# Substitutions in a minibinder against the bacterial UPF0310 protein KSX_51260

Target, UPF0310 protein KSX_51260: MTEIRFWIGVVSHEHVQRGVELGIAQFNHGKRAPAARMRQGDWLIYYSPRTSYPSGAPLQAFTAIGQITSETPYQVTLPDGFQPFRHNVHYLPCRPVPIQEVLEELAFLPDKRYWGARFRFGHLAVSRTDFQRIARAMGVNVSSGKEDASEALSFRTSK

Starting minibinder: SIKEEIVKAFIKVLDLIENNDDLDEDDKERLAEAILLYAIQNIDVDFDGFDFDDYYDDWKEFIRELKRVLREYLASQ

Co-folded model of the target and the binder:
Amino acid sequence: MTEIRFWIGVVSHEHVQRGVELGIAQFNHGKRAPAARMRQGDWLIYYSPRTSYPSGAPLQAFTAIGQITSETPYQVTLPDGFQPFRHNVHYLPCRPVPIQEVLEELAFLPDKRYWGARFRFGHLAVSRTDFQRIARAMGVNVSSGKEDASEALSFRTSK
Amino acid sequence: SIKEEIVKAFIKVLDLIENNDDLDEDDKERLAEAILLYAIQNIDVDFDGFDFDDYYDDWKEFIRELKRVLREYLASQ
Repeated sequence: MTEIRFWIGVVSHEHVQRGVELGIAQFNHGKRAPAARMRQGDWLIYYSPRTSYPSGAPLQAFTAIGQITSETPYQVTLPDGFQPFRHNVHYLPCRPVPIQEVLEELAFLPDKRYWGARFRFGHLAVSRTDFQRIARAMGVNVSSGKEDASEALSFRTSK
Repeated sequence: SIKEEIVKAFIKVLDLIENNDDLDEDDKERLAEAILLYAIQNIDVDFDGFDFDDYYDDWKEFIRELKRVLREYLASQ
């Protein structure tokens, strides 16, 4: 059961930018459950509803894309005592994409009037097809199939 | 109808969690989000004018607005 999964995380743009700088991901204020559902080789796109949390300007865009490189999630202790669960991520160069540019093609958002309701969950699985539609708009070509992800990781480590 | 009874039950749940001190605030919001999705997908409650943007950063306001929409649904039946 090594099927590659495709995930959307909902995170303000400011926090996405910091995650990209550090090569990490965390979700729902550092909760364990979303991190524990993800495995090495899984794909992640961030959707950023706002520029910053909790009161930044509206953005409503897909803002980063990457592949999980850590085998399991891990917990860290930050100086203020916060202990988020994290994964490591290889982030790819991409273009931010306002959701309205792809909304009509996304099957995981079947209600085109009330599409925002889905993102309130903060971390959700999506199909390969929906993920690839977003990724293509972001300028990223996502490998097909779980063999491709495994081979990509193998090639990276052999360099 | 069964849909009306479900909506009445949803409102009772929302009232209960809004004032409960034992539940985690994240758990309260997640329950309300599940109710929202069910109402959209299975009961066809009208959410025109409901603000889904992440600008709702107060879960009590989210719950209050959700209850208002569900009550309007019942009143229109």

All structures and binding effects described here came from calculation rather than experiment.

## The binder loop and the helices facing target Arg120

Changing aspartate 54 to threonine in the starting binder, the first template, left predicted affinity essentially unchanged. This loop aspartate had only grazed target Val10, Pro49 and Arg50. The threonine formed a hydrogen bond to that arginine, but the bond brought no evident advantage, and the template was kept.

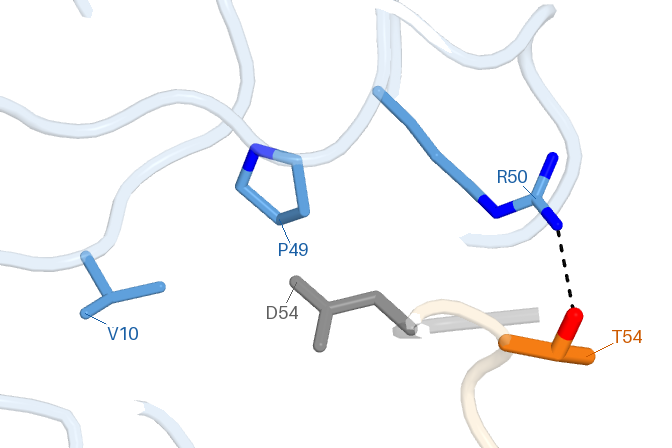
Binder aspartate 54 (gray) to threonine (orange), with target Val10, Pro49 and Arg50 (blue). Only one of the repeated predictions is pictured each time, with dashes for its possible hydrogen bonds; the text follows the consensus of the predictions, so the two can differ.

Pairing aspartate 54 to tryptophan with tyrosine 55 to aspartate made little difference to predicted binding. Binder Trp54 gained a backbone hydrogen bond to target Arg120, while position 55 exchanged packing on target Arg50 for packing and a hydrogen bond with target Tyr53. Gains and losses may have balanced, and neither substitution was kept.

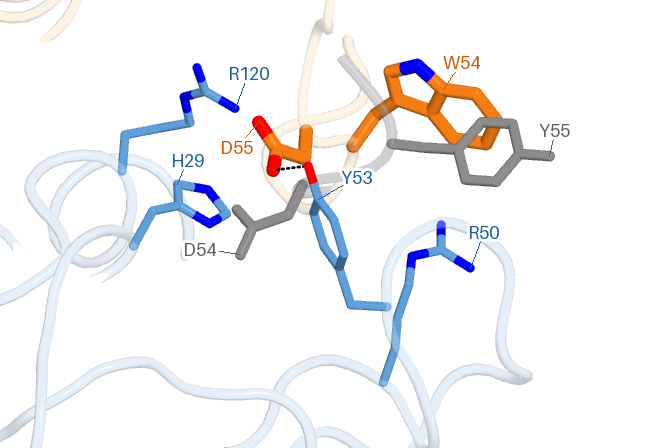
Aspartate 54 to tryptophan and tyrosine 55 to aspartate near target His29, Arg50, Tyr53 and Arg120, with the old binder overlaid on the new pose.

Phenylalanine 62 to methionine, in binder helix 3, was disfavored by the calculation. The ring had rested against target Arg120, and without it the binder could not be placed reliably. A flat, rigid ring may support an arginine side chain better than flexible methionine does.

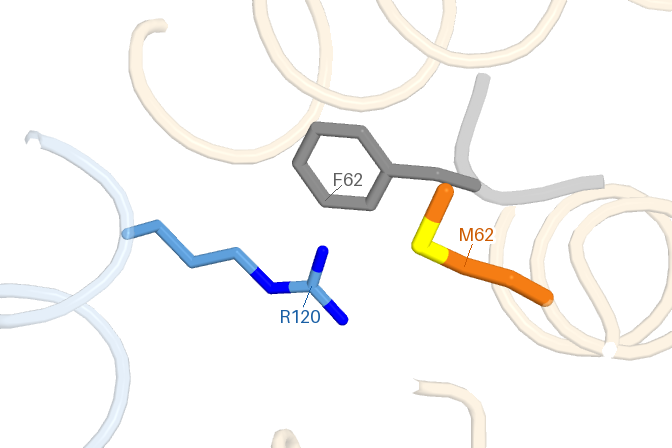
Phenylalanine 62 to methionine beside target Arg120.

With glutamate 33 to serine, in helix 2, predicted affinity increased. Either residue packed against target Arg120 and Phe121, but with serine, binder Phe52 and Asp54 gained backbone hydrogen bonds to the arginine. Although glutamate might seem its natural partner, the smaller side chain perhaps let the arginine settle against the binder loop. This design became the template.

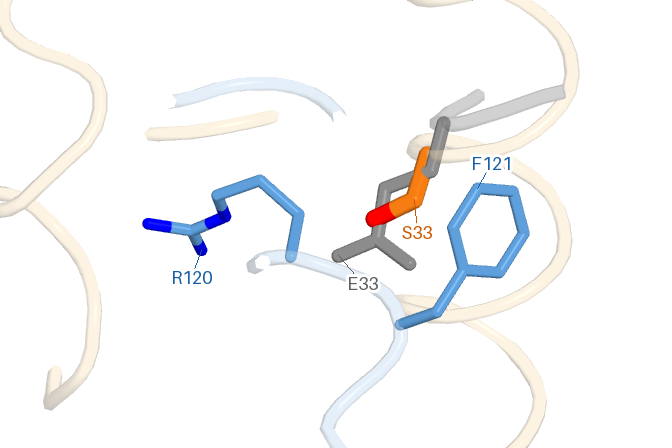
Glutamate 33 to serine beside target Arg120 and Phe121.

## Charged and aromatic contacts of the loops and helix 2

Aspartate 24 to arginine together with aspartate 53 to proline was predicted to diminish binding sharply. In the template, binder Asp24 formed a salt bridge with target Lys31, while binder Asp53 lay against target Pro49 and hydrogen-bonded to target Gln60. The variant yielded no dependable complex. Charge repulsion at the lysine and proline's constraint on the loop backbone were both plausible causes.

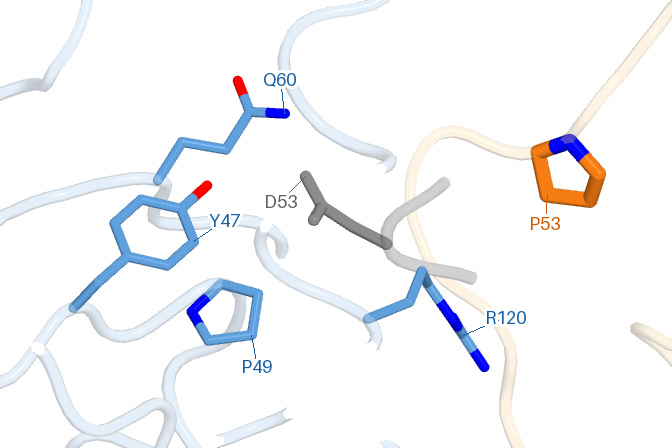
Aspartate 53 to proline near target Tyr47, Pro49, Gln60 and Arg120, with the variant overlaid on the earlier pose.

A design combining alanine 34 to leucine, aspartate 53 to phenylalanine and aspartate 54 to glutamate roughly matched the template in predicted affinity and was not adopted. Binder Leu34, like the alanine, met target Phe121. Binder Phe53 replaced the hydrogen bond with packing against target Gln60, Trp115 and Gly116, and binder Glu54 lost the backbone bond to target Arg120. Added nonpolar contact may have offset the polar losses.

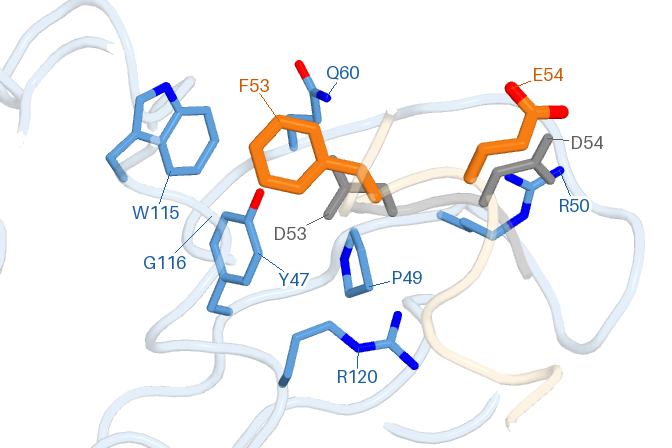
Aspartate 53 to phenylalanine and aspartate 54 to glutamate, with target Arg50, Gln60, Trp115, Gly116 and Arg120.

The calculation strongly disfavored glutamate 29 to glutamine with phenylalanine 52 to glutamate, as the pair gave no reliable binding mode. Binder Glu29 had formed a salt bridge with target Arg120, and binder Phe52 had covered target Tyr114, Gly116 and Ala117 while making a backbone hydrogen bond to the same arginine. A carboxylate probably suited that largely nonpolar patch poorly, although neutralizing position 29 could also have contributed.

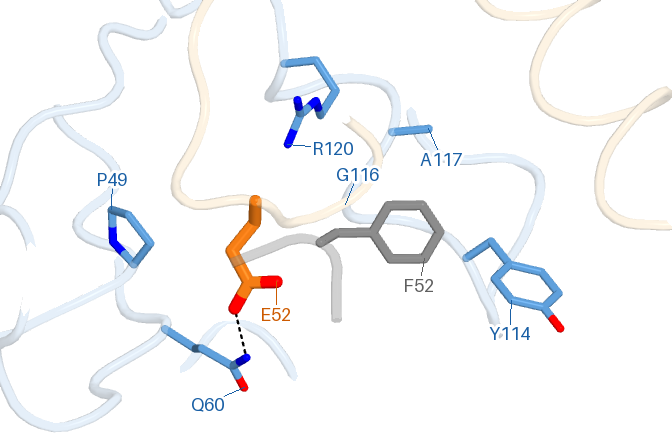
Phenylalanine 52 to glutamate, with target Tyr114, Gly116, Ala117 and Arg120.

After the loop substitutions phenylalanine 47 to tyrosine and aspartate 48 to glutamine, predicted affinity decreased. Binder Tyr47 still leaned on target Tyr114 but lacked the earlier backbone hydrogen bond. Binder Asp48 had made a salt bridge to target Arg113 and hydrogen bonds to target Tyr114, whereas glutamine found no lasting partner. The backbone bond between binder Asp54 and target Arg120 also disappeared, suggesting a wider loosening of the loop.

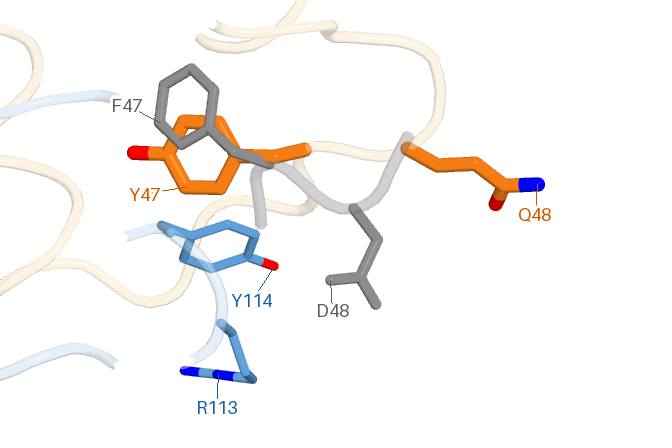
Phenylalanine 47 to tyrosine and aspartate 48 to glutamine beside target Arg113 and Tyr114.

In helix 2, serine 33 to leucine, leucine 36 to phenylalanine and glutamine 41 to tryptophan together caused a large decrease in predicted affinity. Binder Ser33 had fitted against target Arg120 and Phe121, and binder Leu36 against target Ala117, while position 41 had no consistent contact. The variant's placement was uncertain, possibly because the bulkier side chains crowded a closely fitting helix face.

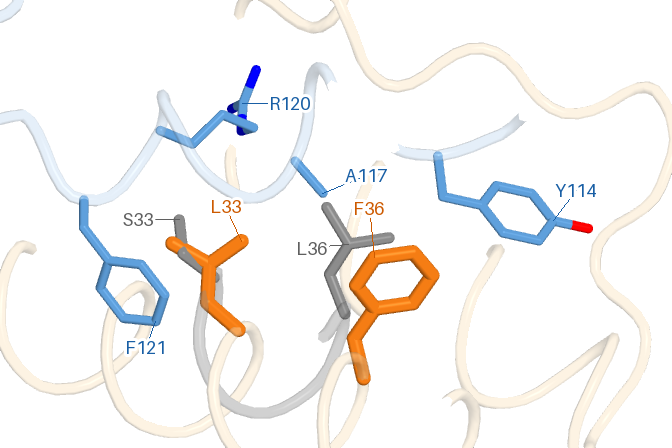
Serine 33 to leucine and leucine 36 to phenylalanine, with target Tyr114, Ala117, Arg120 and Phe121.

## Binder loop positions 53 to 57 and the flanking helices

Aspartate 54 to threonine with tyrosine 56 to arginine was predicted to boost binding, and both entered the template. Binder Thr54 preserved the backbone hydrogen bond to target Arg120. Binder Tyr56 had packed against target Tyr53 and Arg120, whereas the arginine only brushed a wider area that included target Asn28, His29 and Phe119. These contacts did not explain the gain, and threonine had been tested alone only on an earlier template.

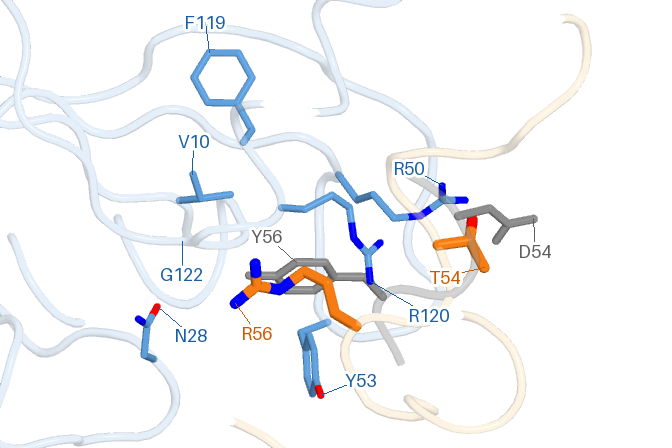
Aspartate 54 to threonine and tyrosine 56 to arginine, with target Asn28, Arg50, Tyr53, Phe119 and Arg120.

Aspartate 53 to phenylalanine plus threonine 54 to proline was disfavored by the calculation. Binder Phe53 lay against target Pro49 and Gln60 but could not reproduce the aspartate's hydrogen bond to the glutamine. The binder's new proline lost the backbone bond to target Arg120. Either loss could have mattered.

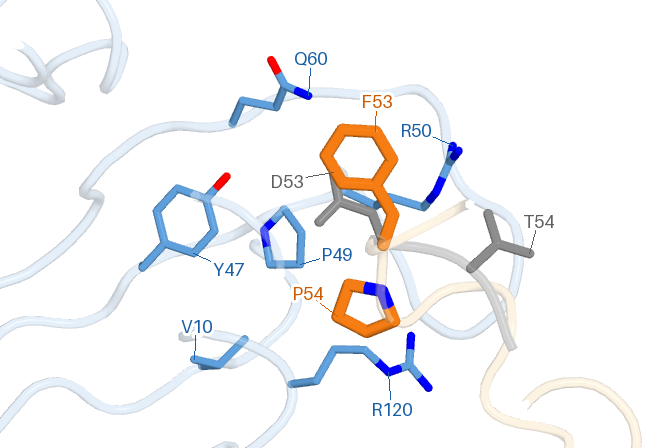
Aspartate 53 to phenylalanine and threonine 54 to proline near target Pro49, Arg50, Gln60 and Arg120.

When isoleucine 40 to tyrosine was combined with phenylalanine 62 to glutamate, predicted affinity decreased steeply. Binder Ile40 in helix 2 had touched target Tyr114, and binder Phe62 had supported target Arg120. No credible complex emerged, despite the possibility of a glutamate–arginine pair. This agreed with a preference for a ring at position 62, though the larger residue at 40 may have shared responsibility.

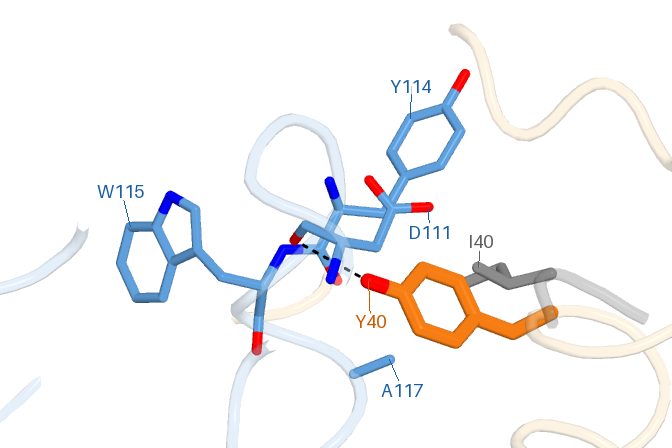
Isoleucine 40 to tyrosine, with target Asp111, Tyr114, Trp115 and Ala117.

Aspartate 53 to phenylalanine, made alone, was predicted to diminish binding. The ring contacted target Pro49, Arg50 and Gln60, and binder Arg56 gained a hydrogen bond to the backbone of target Arg120, but the bond to target Gln60 was lost. In this template, a small hydrogen-bond acceptor appeared more valuable than broader packing.

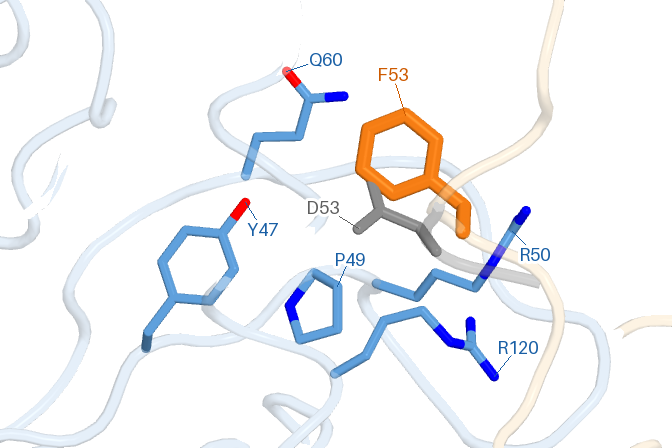
Aspartate 53 to phenylalanine, with target Tyr47, Pro49, Arg50, Gln60 and Arg120.

Aspartate 27 to glutamine with arginine 56 to glutamate was about neutral in the calculation, so the template stood. Position 27 in helix 2 had no stable target contact in either form. Binder Glu56 traded the arginine's glancing contacts for a hydrogen bond to target His15, suggesting that positive charge was not essential there.

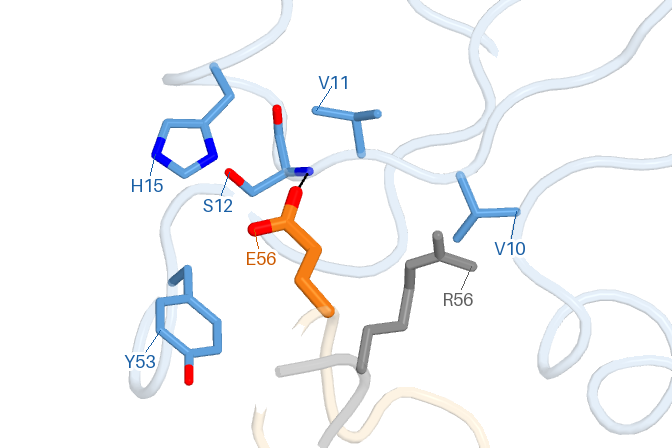
Arginine 56 to glutamate near target Ser12, His15 and Tyr53, with the old binder overlaid on the new pose.

Lysine 8 to glutamate, tyrosine 55 to leucine and aspartate 57 to glycine were jointly favored by the calculation and carried forward. Binder Tyr55 had scarcely reached target Arg120, whereas leucine nestled against target Ser12, Pro49 and Tyr53. Binder Gly57 gave up most of the aspartate's contact with target Tyr53, and position 8 in helix 1 remained unengaged. Binder Asp53 added packing on target Gln60, and binder Arg56 gained hydrogen bonds with target His29 and Arg120. Glycine's flexibility may have helped seat the leucine, but their contributions were not separated.

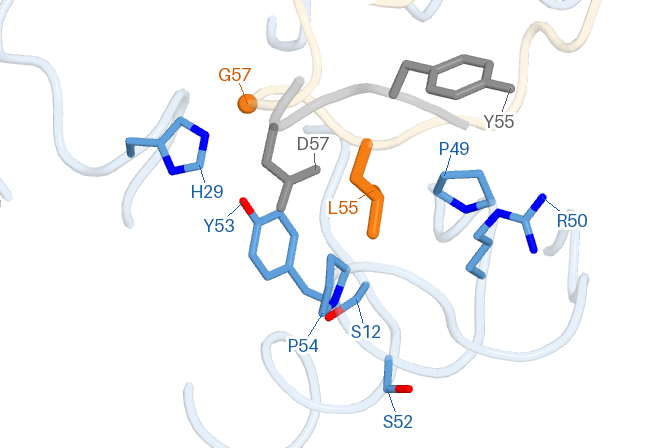
Tyrosine 55 to leucine and aspartate 57 to glycine near target Ser12, His29, Pro49 and Tyr53, with the old binder overlaid on the new pose.

## Around target Tyr114, Phe121 and Tyr53

Aspartate 48 to glutamate decreased predicted affinity. Despite its identical charge, the longer side chain lost the salt bridge to target Arg113, and the hydrogen bonds to target Tyr114 went with it. Further along the loop, binder Asp53 lost a backbone bond to target Arg50, and binder Arg56 no longer packed against target Asn28 and Phe121. The site seemed to depend on aspartate's shorter reach.

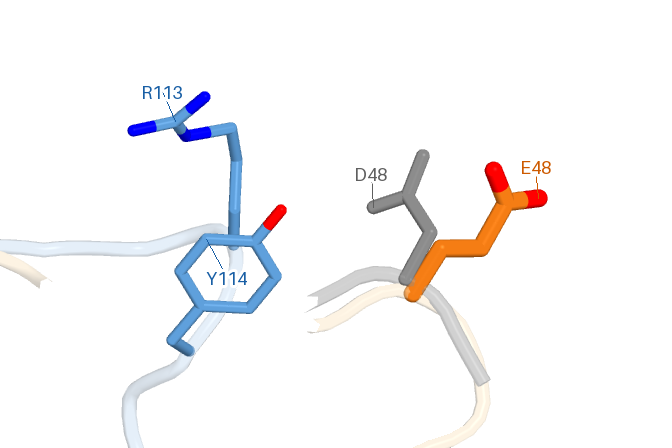
Aspartate 48 to glutamate beside target Arg113 and Tyr114.

With arginine 30 to tyrosine and aspartate 58 to methionine, predicted affinity increased, and the design became the template. Binder Tyr30 in helix 2 packed against target Phe121, which the arginine had only skimmed. Binder Met58, replacing an unengaged loop aspartate, reached target Tyr53 and Pro54. Binder Leu55 also gained that proline, while binder Arg56 lost its packing with target Phe121. Both substitutions plausibly covered the target's rings better than the charged residues had.

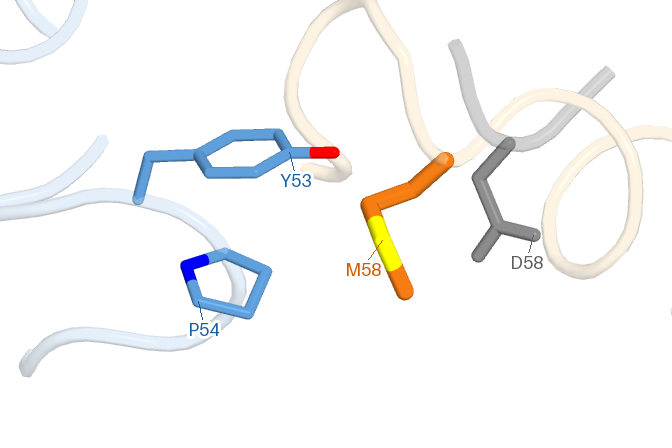
Aspartate 58 to methionine beside target Tyr53 and Pro54.

Aspartate 51 to glutamate, phenylalanine 52 to methionine and phenylalanine 62 to valine were together strongly disfavored by the calculation. Binder Glu51 kept the salt bridge to target Arg50 and binder Val62 still met target Arg120. Binder Met52 retained its packing but lost the backbone bond to target Arg120. Elsewhere, binder Asp48 lost its salt bridge to target Arg113 and its backbone bond to target Tyr114. New polar contacts, including binder Asp26 with target Lys31, apparently did not compensate. The two rings may have helped hold the loop in position.

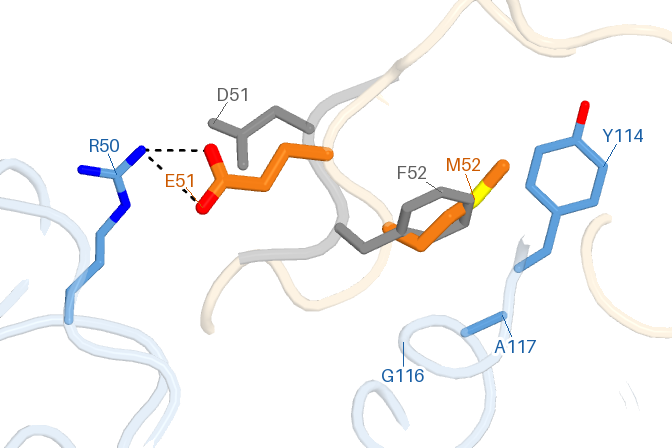
Aspartate 51 to glutamate and phenylalanine 52 to methionine, with target Arg50, Tyr114, Gly116 and Ala117.

## The interface as a whole

The best design carried Glu8, Tyr30, Ser33, Thr54, Leu55, Arg56, Gly57 and Met58. The calculation favored it by a wide margin over the starting binder and modelled its interface with confidence.

Its sequence was: SIKEEIVEAFIKVLDLIENNDDLDEDDKEYLASAILLYAIQNIDVDFDGFDFDTLRGMWKEFIRELKRVLREYLASQ

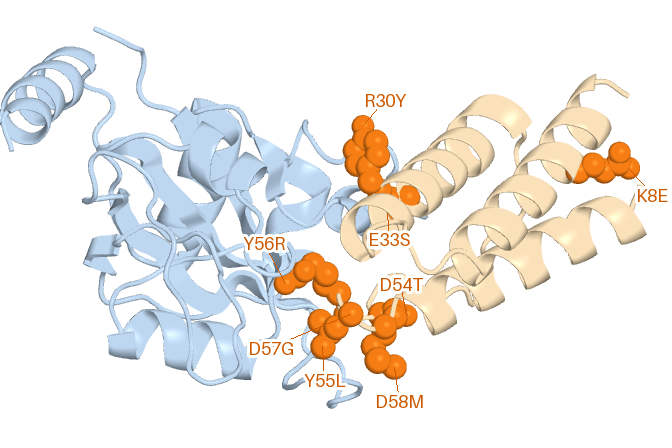
The final complex, with the target in pale blue, the binder in pale orange and side chains that differ from the start as orange spheres.

On the binder's helices, the predictions favored a small residue at position 33, facing target Arg120 and Phe121, within a frame of aromatic and aliphatic side chains. Binder Tyr30 and Leu37 covered target Phe121, and binder Leu36, Ile40 and Phe62 met target Ala117, Tyr114 and Arg120, respectively.

In the loop, they favored short acidic side chains at binder position 48, for target Arg113 and Tyr114, and at 53, for target Gln60. The preferred designs also kept phenylalanines at 47 and 52 beside target Tyr114, backbone hydrogen bonds from 52 and 54 to target Arg120, and aspartates at 24 and 51 opposite target Lys31 and Arg50. Nonpolar residues at 55 and 58 suited the patch around target Tyr53 and Pro54, while position 56 tolerated either charge. Many of these preferences rested on combined substitutions, and those at 33, 48, 53 and 62 had the most direct support.

The predictions argued against lengthening binder Asp48, placing a ring at 53 or removing the ring at 62. With less certainty about the individual cause, they also argued against added bulk at 33, 36 and 40, a charge at 52, loss of the acids at 24 and 29, and proline at 53 or 54.